Engineer: The target is a transglycosylase SLT domain-containing protein from Streptosporangiales, possibly one domain of it: MGTVLPAEAATPQTVAKVATVQKAAKKKVKKKTRKQRNIAIAKKMVAKRGWSKRQQKCLVLLWTKESNWNHKSYNRSSGAGGIPQALPASKMRTAGKDWRTNPKTQIKWGLRYIKGRYGTPCGGWNHWRSSGWY

The starting nanobody, numbered sequentially, is: QVKLEESGGGLVQAGGSLRLSCAASGSIRGLFMMGWFRQAPGKEREFVADIFVVNSKAYYADSVKGRFTIYRDNYKNTVYLQMNSLKPEDTAVYYCNAENRRIRRVYWGQGTQVTVSS

Computed backbone of the complex, before any changes:
Amino acid sequence: MGTVLPAEAATPQTVAKVATVQKAAKKKVKKKTRKQRNIAIAKKMVAKRGWSKRQQKCLVLLWTKESNWNHKSYNRSSGAGGIPQALPASKMRTAGKDWRTNPKTQIKWGLRYIKGRYGTPCGGWNHWRSSGWY
Amino acid sequence: QVKLEESGGGLVQAGGSLRLSCAASGSIRGLFMMGWFRQAPGKEREFVADIFVVNSKAYYADSVKGRFTIYRDNYKNTVYLQMNSLKPEDTAVYYCNAENRRIRRVYWGQGTQVTVSS
């Protein structure tokens, strides 16, 4: 079977188009949102404290409800702020002077709060599920 | 609403001790945490210590750890701040605060002056 189509090799334009699409897909997949970056910081810190993947999941759910992981979140009527919604927000200064702008500082404070009040992230999440606050 | 009334401030020489009290009254059933902040002239109000109402677990700013103790009276709605080994940099107006996290409300007292002379 002789085919006249063995010359159907990809043209330079066709190859470039495929490579461009693959590059765009890889670039899109590699981009992380601020929320994803903040969650990644917290997962690392939870693991360093010896808490399980289940506890990580509880923390993600809890702070999704509280702030949607927005470290710039601030409730003007209550004074609650940051990823953990510290009340008042300025309590987070005990974990670092950059507490207004640094998600890691806010997470550090929030994990200390959770451990002190609830023992574990799932303790805090379970309370939130039943009561709507932590 | 919640009313917070501080007492126990005053003048003391460096190395001395004072005990602050904060009595809560009013709609106190929802209070979750009680604590103390302080504000020196020209500075922002800063956290000193707080205590969880439910289990009496306490937290301290690094600058006061080992010198200050916060505790509650189980039969009164009163929180105390025992301040030992006082330093001139502890000079400030001390404010009691309390939180009702269910309704996202923080309550403040009027403050009590602590002055530590060198």
């Amino acid at each position: 079977m002789g085919t006249v189509l063995p010359a159907e090799a990809a043209t330079p334009q066709t190859v470039a188009k495929v490579a461009t699409v693959q590059k765009a897909a890889k670039k899109k997949v590699k981009k992380k949102t601020r929320k994803q970056r903040n969650i990644a910081i917290a997962k690392k810190m939870v693991a360093k404290r010896g808490w399980s993947k289940r506890q990580q999941k509880c923390l993600v759910l809890l702070w999704t409800k509280e702030s949607n992981w927005n470290h710039k979140s601030y409730n003007r009527s209550s004074g609650a702020g940051g990823i953990p919604q510290a009340l008042p927000a300025s309590k987070m200064r005990t974990a670092g002077k950059d507490w207004r702008t640094n998600p890691k500082t806010q997470i550090k404070w929030g994990l200390r709060y959770i451990k002190g009040r609830y023992g574990t992230p799932c303790g805090g999440w379970n309370h939130w599920r039943s009561s709507g606050w932590y | 609403q919640v009313k917070l009334e501080e007492s126990g401030g005053g003048l003391v020489q460096a190395g001395g001790s004072l005990r602050l009290s904060c009595a809560a009254s009013g709609s106190i059933r929802g209070l979750f945490m009680m604590g103390w902040f302080r504000q020196a002239p020209g500075k922002e109000r800063e956290f000193v210590a707080d205590i969880f109402v439910v289990n009496s677990k306490a937290y301290y700013a690094d600058s006061v750890k080992g010198r200050f103790t916060i505790y509650r009276d189980n039969y009164k709605n009163t929180v105390y701040l025992q301040m030992n080994s006082l330093k001139p940099e502890d000079t400030a107006v001390y404010y009691c605060n309390a939180e009702n996290r269910r309704i996202r409300r923080v309550y403040w007292g009027q403050g009590t002056q602590v002055t530590v002379s060198s």

Analyst: Every structure and binding outcome here is computed, not measured.

Engineer: In the binder's CDR2, Tyr59 rests against target Arg112. Does phenylalanine in its place improve predicted binding?

Analyst: It appears so, by a large margin. Phe59 keeps Arg112 and adds target Tyr113, perhaps because the ring settles more easily without a hydroxyl to accommodate. This becomes the parent sequence.

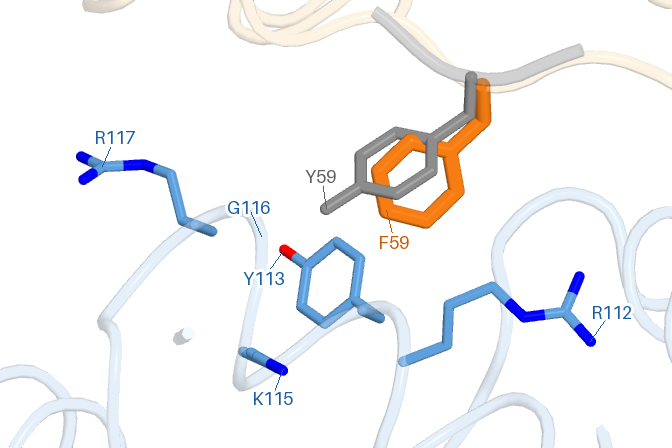
Phenylalanine in place of Tyr59 near target Arg112 and Tyr113, with the old side chain gray, the new one orange and target residues blue. Dashes in these pictures mark polar contacts in a single prediction; the text goes by what most predictions agree on, which may be fewer bonds.

Engineer: Arg105, in CDR3, only grazes target Leu87. Is lysine there a predicted upgrade or downgrade?

Analyst: Neither; a sideways move. Lysine keeps the charge and the faint contact, so probably little changes. The parent stays.

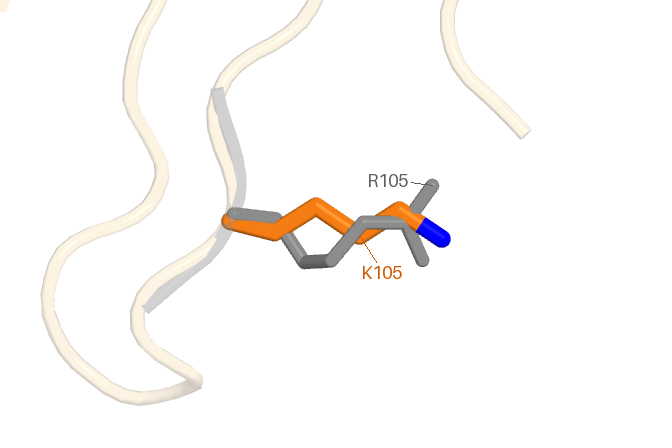
Lysine in place of Arg105, with no target residue close enough to draw.

Engineer: Phe59 lies against target Arg112 and Tyr113. Can isoleucine there out-bind the parent?

Analyst: No, it is predicted to fall far short. Ile59 only brushes Arg112 and loses Tyr113. A shorter, branched side chain apparently cannot cover the same surface as the ring.

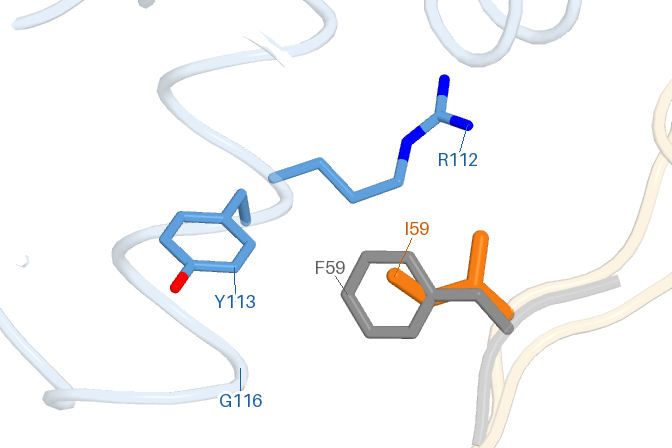
Isoleucine in place of Phe59, near target Arg112 and Tyr113.

Engineer: Take threonine in place of Ile28, lysine in place of Arg105 and glutamine in place of Val106. Ile28, in CDR1, has no steady contact; the CDR3 pair meet target Leu87, Arg105 only faintly. Is the binder improved?

Analyst: The predictions say so, and all three carry forward. Gln106 hydrogen-bonds to the backbone of target Ser78 and touches Leu87 and Pro88, although binder Arg101 stops leaning on target Leu87 and Tyr113. Thr28 and Lys105 gain no contacts. Glutamine's reach and polar tip are a plausible explanation, but that change is not isolated.

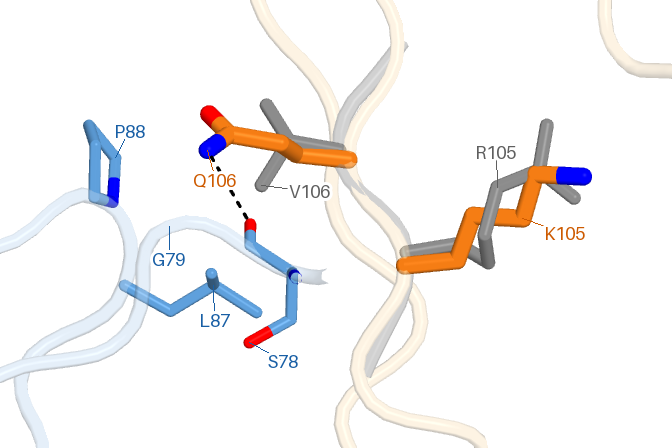
Glutamine in place of Val106 and lysine in place of Arg105, with target Ser78, Leu87 and Pro88.

Engineer: Phe52, in CDR2, covers target Tyr113, Gly116 and Arg117. Is valine there an upgrade or a downgrade?

Analyst: A large predicted downgrade. Val52 keeps only a glancing contact with Arg117. It is likely too small to span this stretch of helix, where glycine leaves room for a ring.

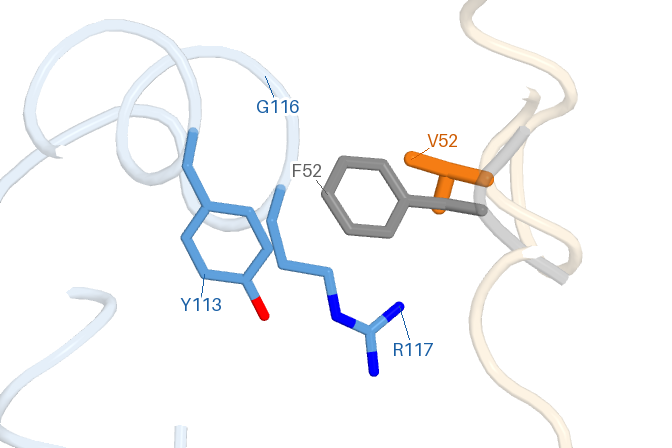
Valine in place of Phe52, beside target Tyr113, Gly116 and Arg117.

Engineer: Asn55, also in CDR2, hydrogen-bonds to the backbone of target Gly116. Can serine there beat the parent?

Analyst: No, modelled binding is far weaker. Ser55 has no steady contact, and binder Phe32, Val54 and Lys57 lose their hold on target Tyr113, Arg117 and Gly116, respectively. Asparagine's bond may position the whole loop.

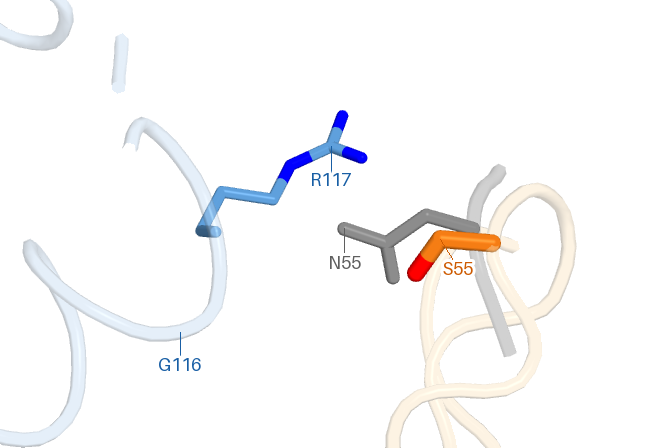
Serine in place of Asn55, near target Gly116 and Arg117.

Engineer: Now leucine in place of Phe59, threonine in place of Arg101 and phenylalanine in place of Arg104. Phe59 touches target Arg112. In CDR3, Arg101 bonds to the backbone of target Gln85 and Tyr134 and rests on Trp133, while Arg104 forms a salt bridge with target Glu66. Does this help?

Analyst: It appears not; predicted binding worsens greatly. No reliable bound arrangement emerges, so there are no new contacts to describe. Losing both arginines' polar bonds could matter, but no single change can be blamed.

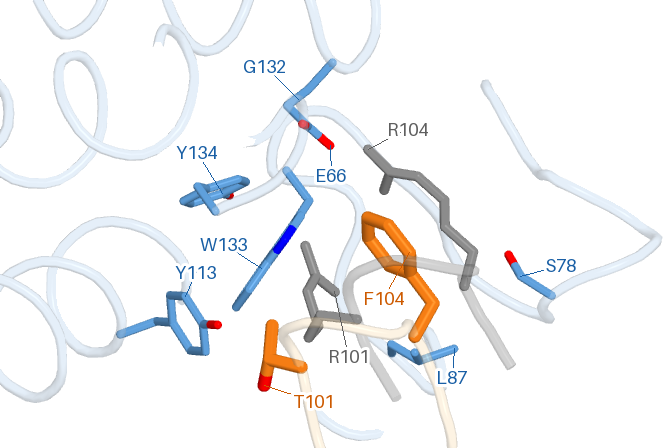
Threonine in place of Arg101 and phenylalanine in place of Arg104, with target Glu66, Trp133 and Tyr134.

Engineer: Arg102, in CDR3, leans on target Trp133. Upgrade or downgrade with alanine?

Analyst: Neither, by prediction, so the parent stays. Ala102 still touches Trp133, suggesting that arginine's length and charge add little here.

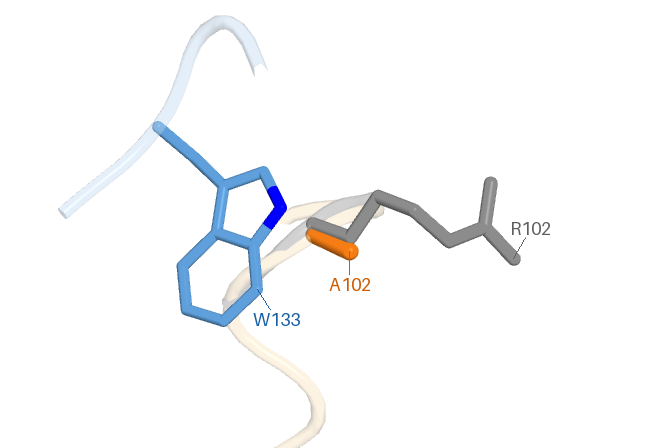
Alanine in place of Arg102, beside target Trp133.

Engineer: Consider alanine in place of Met33, tyrosine in place of Phe59 and valine in place of Gln106. Met33, in CDR1, skims target Lys91 and Tyr113; Phe59 meets Arg112; Gln106 holds Ser78, Leu87 and Pro88. Can this design out-bind the parent?

Analyst: No, it is expected to fall short. Ala33 has no steady contact, Tyr59 keeps Arg112, and Val106 keeps only Leu87, while binder Arg101 regains target Leu87 and Tyr113. Undoing two changes from earlier improved designs probably contributes, though their effects cannot be separated from alanine's.

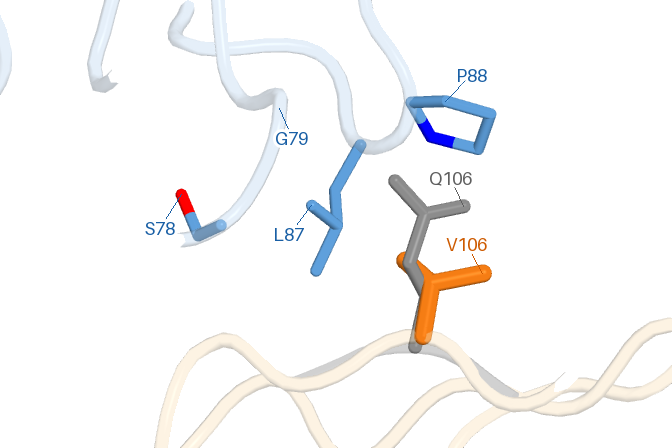
Valine in place of Gln106, near target Ser78, Leu87 and Pro88.

Engineer: Asp50, in CDR2, forms a salt bridge with target Lys91. Is the binder improved by threonine there?

Analyst: It appears not; computed binding drops sharply. Neutral Thr50 hardly reaches the lysine, which likely needs a negative partner at this spot.

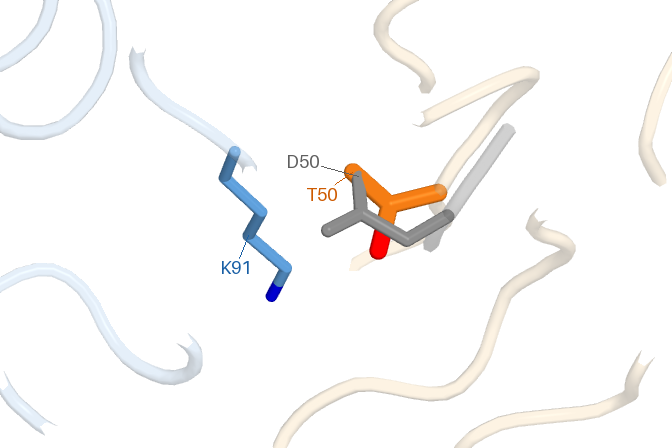
Threonine in place of Asp50, beside target Lys91.

Engineer: Back to Phe52, against target Tyr113, Gly116 and Arg117. Is tyrosine an upgrade or a downgrade?

Analyst: A steep downgrade in the predictions. Tyr52 keeps all three and adds a hydrogen bond to Tyr113's backbone. But binder Asn55 loses its bond to Gly116, Val54 loses Arg117 and Phe59 loses Arg112. Accommodating the hydroxyl seems to displace the neighbors.

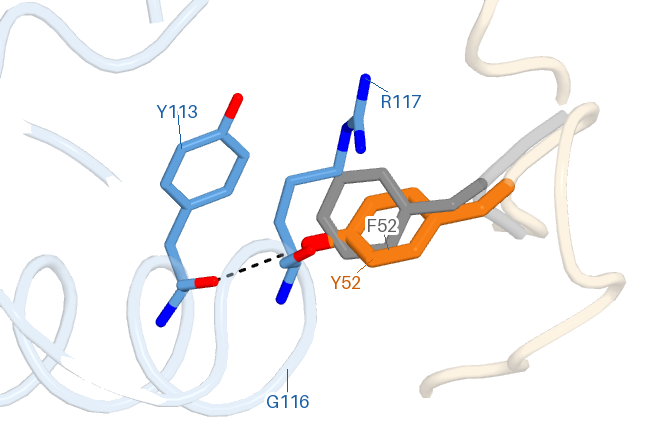
Tyrosine in place of Phe52, with target Tyr113, Gly116 and Arg117.

Engineer: Arg104 pairs with target Glu66. Can tyrosine there outdo the parent?

Analyst: No, its predicted binding is weaker. Tyr104 hydrogen-bonds to Glu66, and binder Arg101 picks up a salt bridge to it. That apparently does not make up for the lost positive charge at 104.

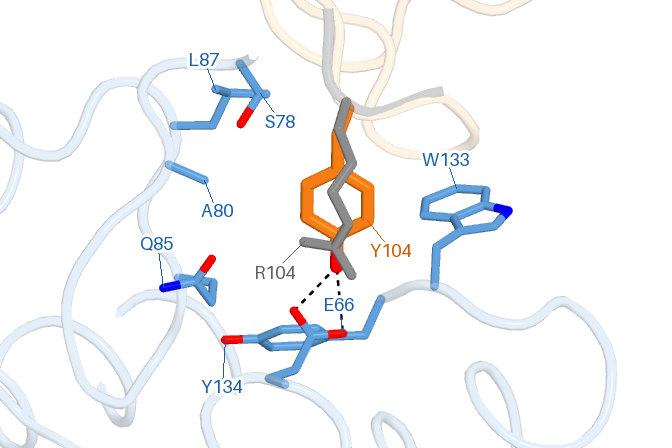
Tyrosine in place of Arg104, near target Glu66.

Engineer: What about leucine in place of Phe52, glutamine in place of Asn55 and aspartate in place of Phe59? Together the old residues contact target Arg112, Tyr113, Gly116 and Arg117. Any improvement?

Analyst: It appears not; modelled binding is much worse. Leu52 keeps only Arg117, Gln55 and Asp59 make no steady contact, and binder Val54 loses Arg117. CDR2 probably no longer fits the helix, though each change's share is unknown.

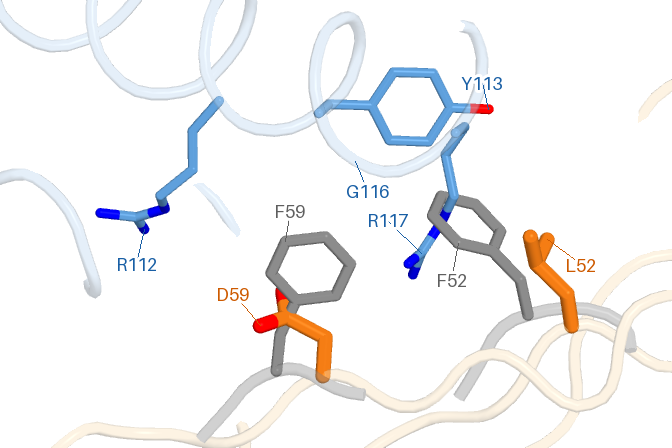
Leucine in place of Phe52 and aspartate in place of Phe59, with target Arg112, Tyr113 and Arg117.

Engineer: Next, tyrosine in place of Phe32, aspartate in place of Phe52 and glycine in place of Asn55. Phe32, in CDR1, touches target Tyr113, Arg117 and Trp133; the others hold the helix around Gly116. Upgrade or downgrade?

Analyst: A large computed downgrade. Asp52 gains a salt bridge with Arg117, but Tyr32 keeps only Trp133, Gly55 has no steady contact, and binder Val54 loses Arg117. One charge pair seemingly cannot offset these combined losses.

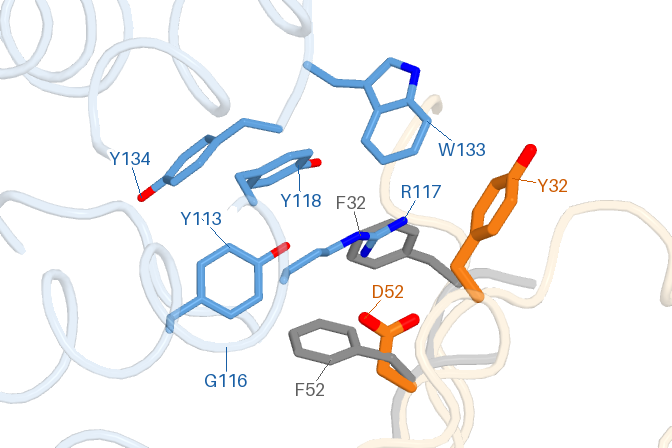
Tyrosine in place of Phe32 and aspartate in place of Phe52, with target Tyr113, Arg117 and Trp133.

Engineer: Phe32 sits against target Tyr113, Arg117 and Trp133. Can asparagine there out-bind the parent?

Analyst: Yes, it is predicted to, and it becomes the parent sequence. Asn32 hydrogen-bonds to Tyr113 and Arg117 while keeping Trp133, so a compact amide may suit those polar groups better than a ring. Binder Met33 settles against Tyr113 and Arg101 pairs with target Glu66, although binder Glu99 loses its salt bridge to target Lys91.

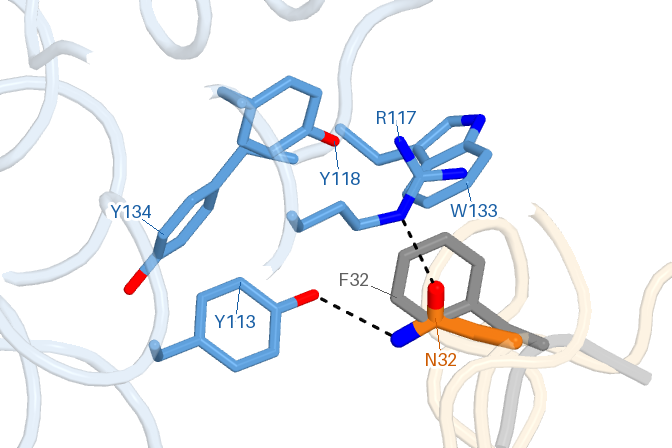
Asparagine in place of Phe32, among target Tyr113, Arg117 and Trp133.

Engineer: In this parent, Phe52 still covers target Tyr113, Gly116 and Arg117. Does tyrosine there improve it?

Analyst: It appears not; predicted binding again worsens greatly. Tyr52 loses Gly116, binder Asn32 loses both hydrogen bonds, and Arg101 lets go of target Glu66, though Glu99 regains Lys91. Once more, the hydroxyl seems to disturb surrounding contacts.

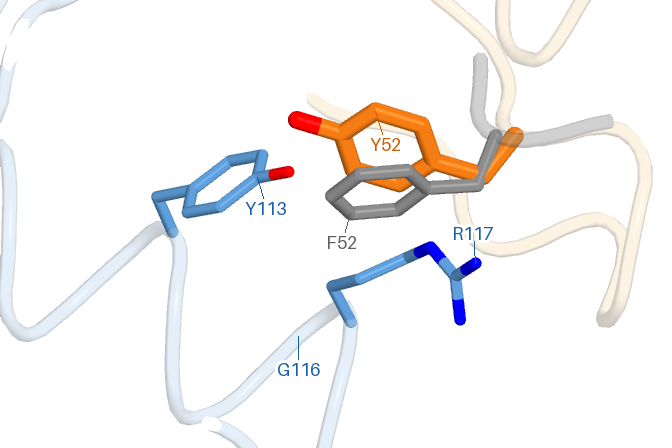
Tyrosine in place of Phe52 in the Asn32 design, near target Tyr113, Gly116 and Arg117.

Engineer: Arg102 still rests on target Trp133. Is tyrosine there an upgrade or a downgrade?

Analyst: Neither; predicted binding holds level, and the parent stays. Tyr102 touches Trp133, and binder Glu99 recovers its bridge to target Lys91. As with alanine, the side chain's identity seems to matter little.

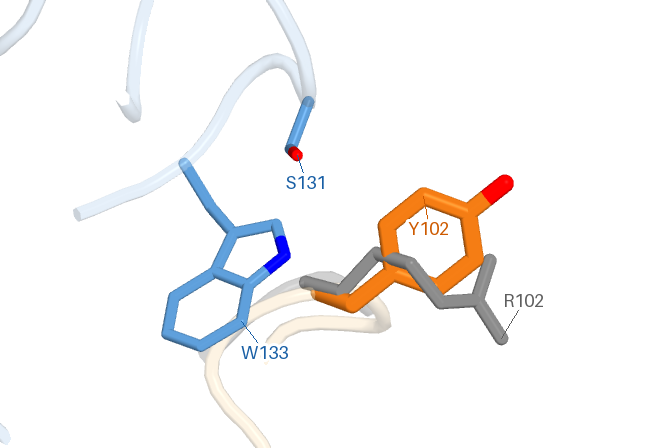
Tyrosine in place of Arg102, near target Ser131 and Trp133.

Engineer: Which design is best overall?

Analyst: The one carrying Thr28, Asn32, Phe59, Lys105 and Gln106, which has a confidently modelled interface and is predicted to bind far better than the start: QVKLEESGGGLVQAGGSLRLSCAASGSTRGLNMMGWFRQAPGKEREFVADIFVVNSKAFYADSVKGRFTIYRDNYKNTVYLQMNSLKPEDTAVYYCNAENRRIRKQYWGQGTQVTVSS

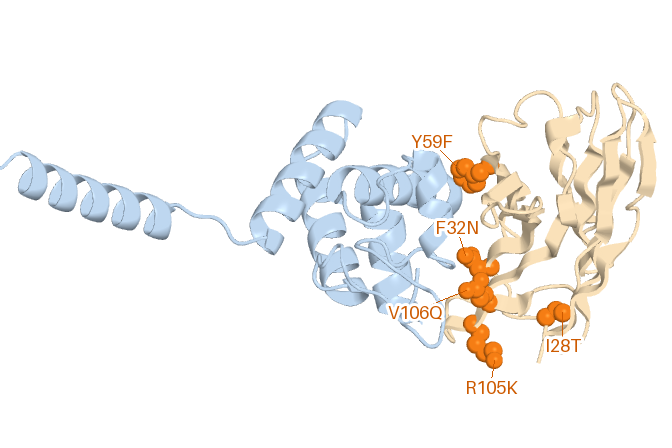
The final complex, with the target pale blue, the binder pale orange and side chains that differ from the start as orange spheres.

Engineer: What does this target want from a binder?

Analyst: Along the target helix from Arg112 to Arg117, the predictions favor phenylalanine at binder positions 52 and 59, with asparagine at 32 and 55 for hydrogen bonds. They favor opposite charges too: Asp50 for target Lys91, and Arg104 for target Glu66. Arg101 also reaches Glu66, and Gln106 reaches target Ser78, but neither is tested alone. Framework Phe37 and Phe47 flank target Lys91 and are never varied. Positions 102 and 105 tolerate the changes tried.

The predictions argue against shrinking either CDR2 phenylalanine or adding a hydroxyl to it, shortening Asn55, or removing the charge at 50 or 104. A new hydrogen bond or salt bridge is not expected to help if it costs the neighboring contacts.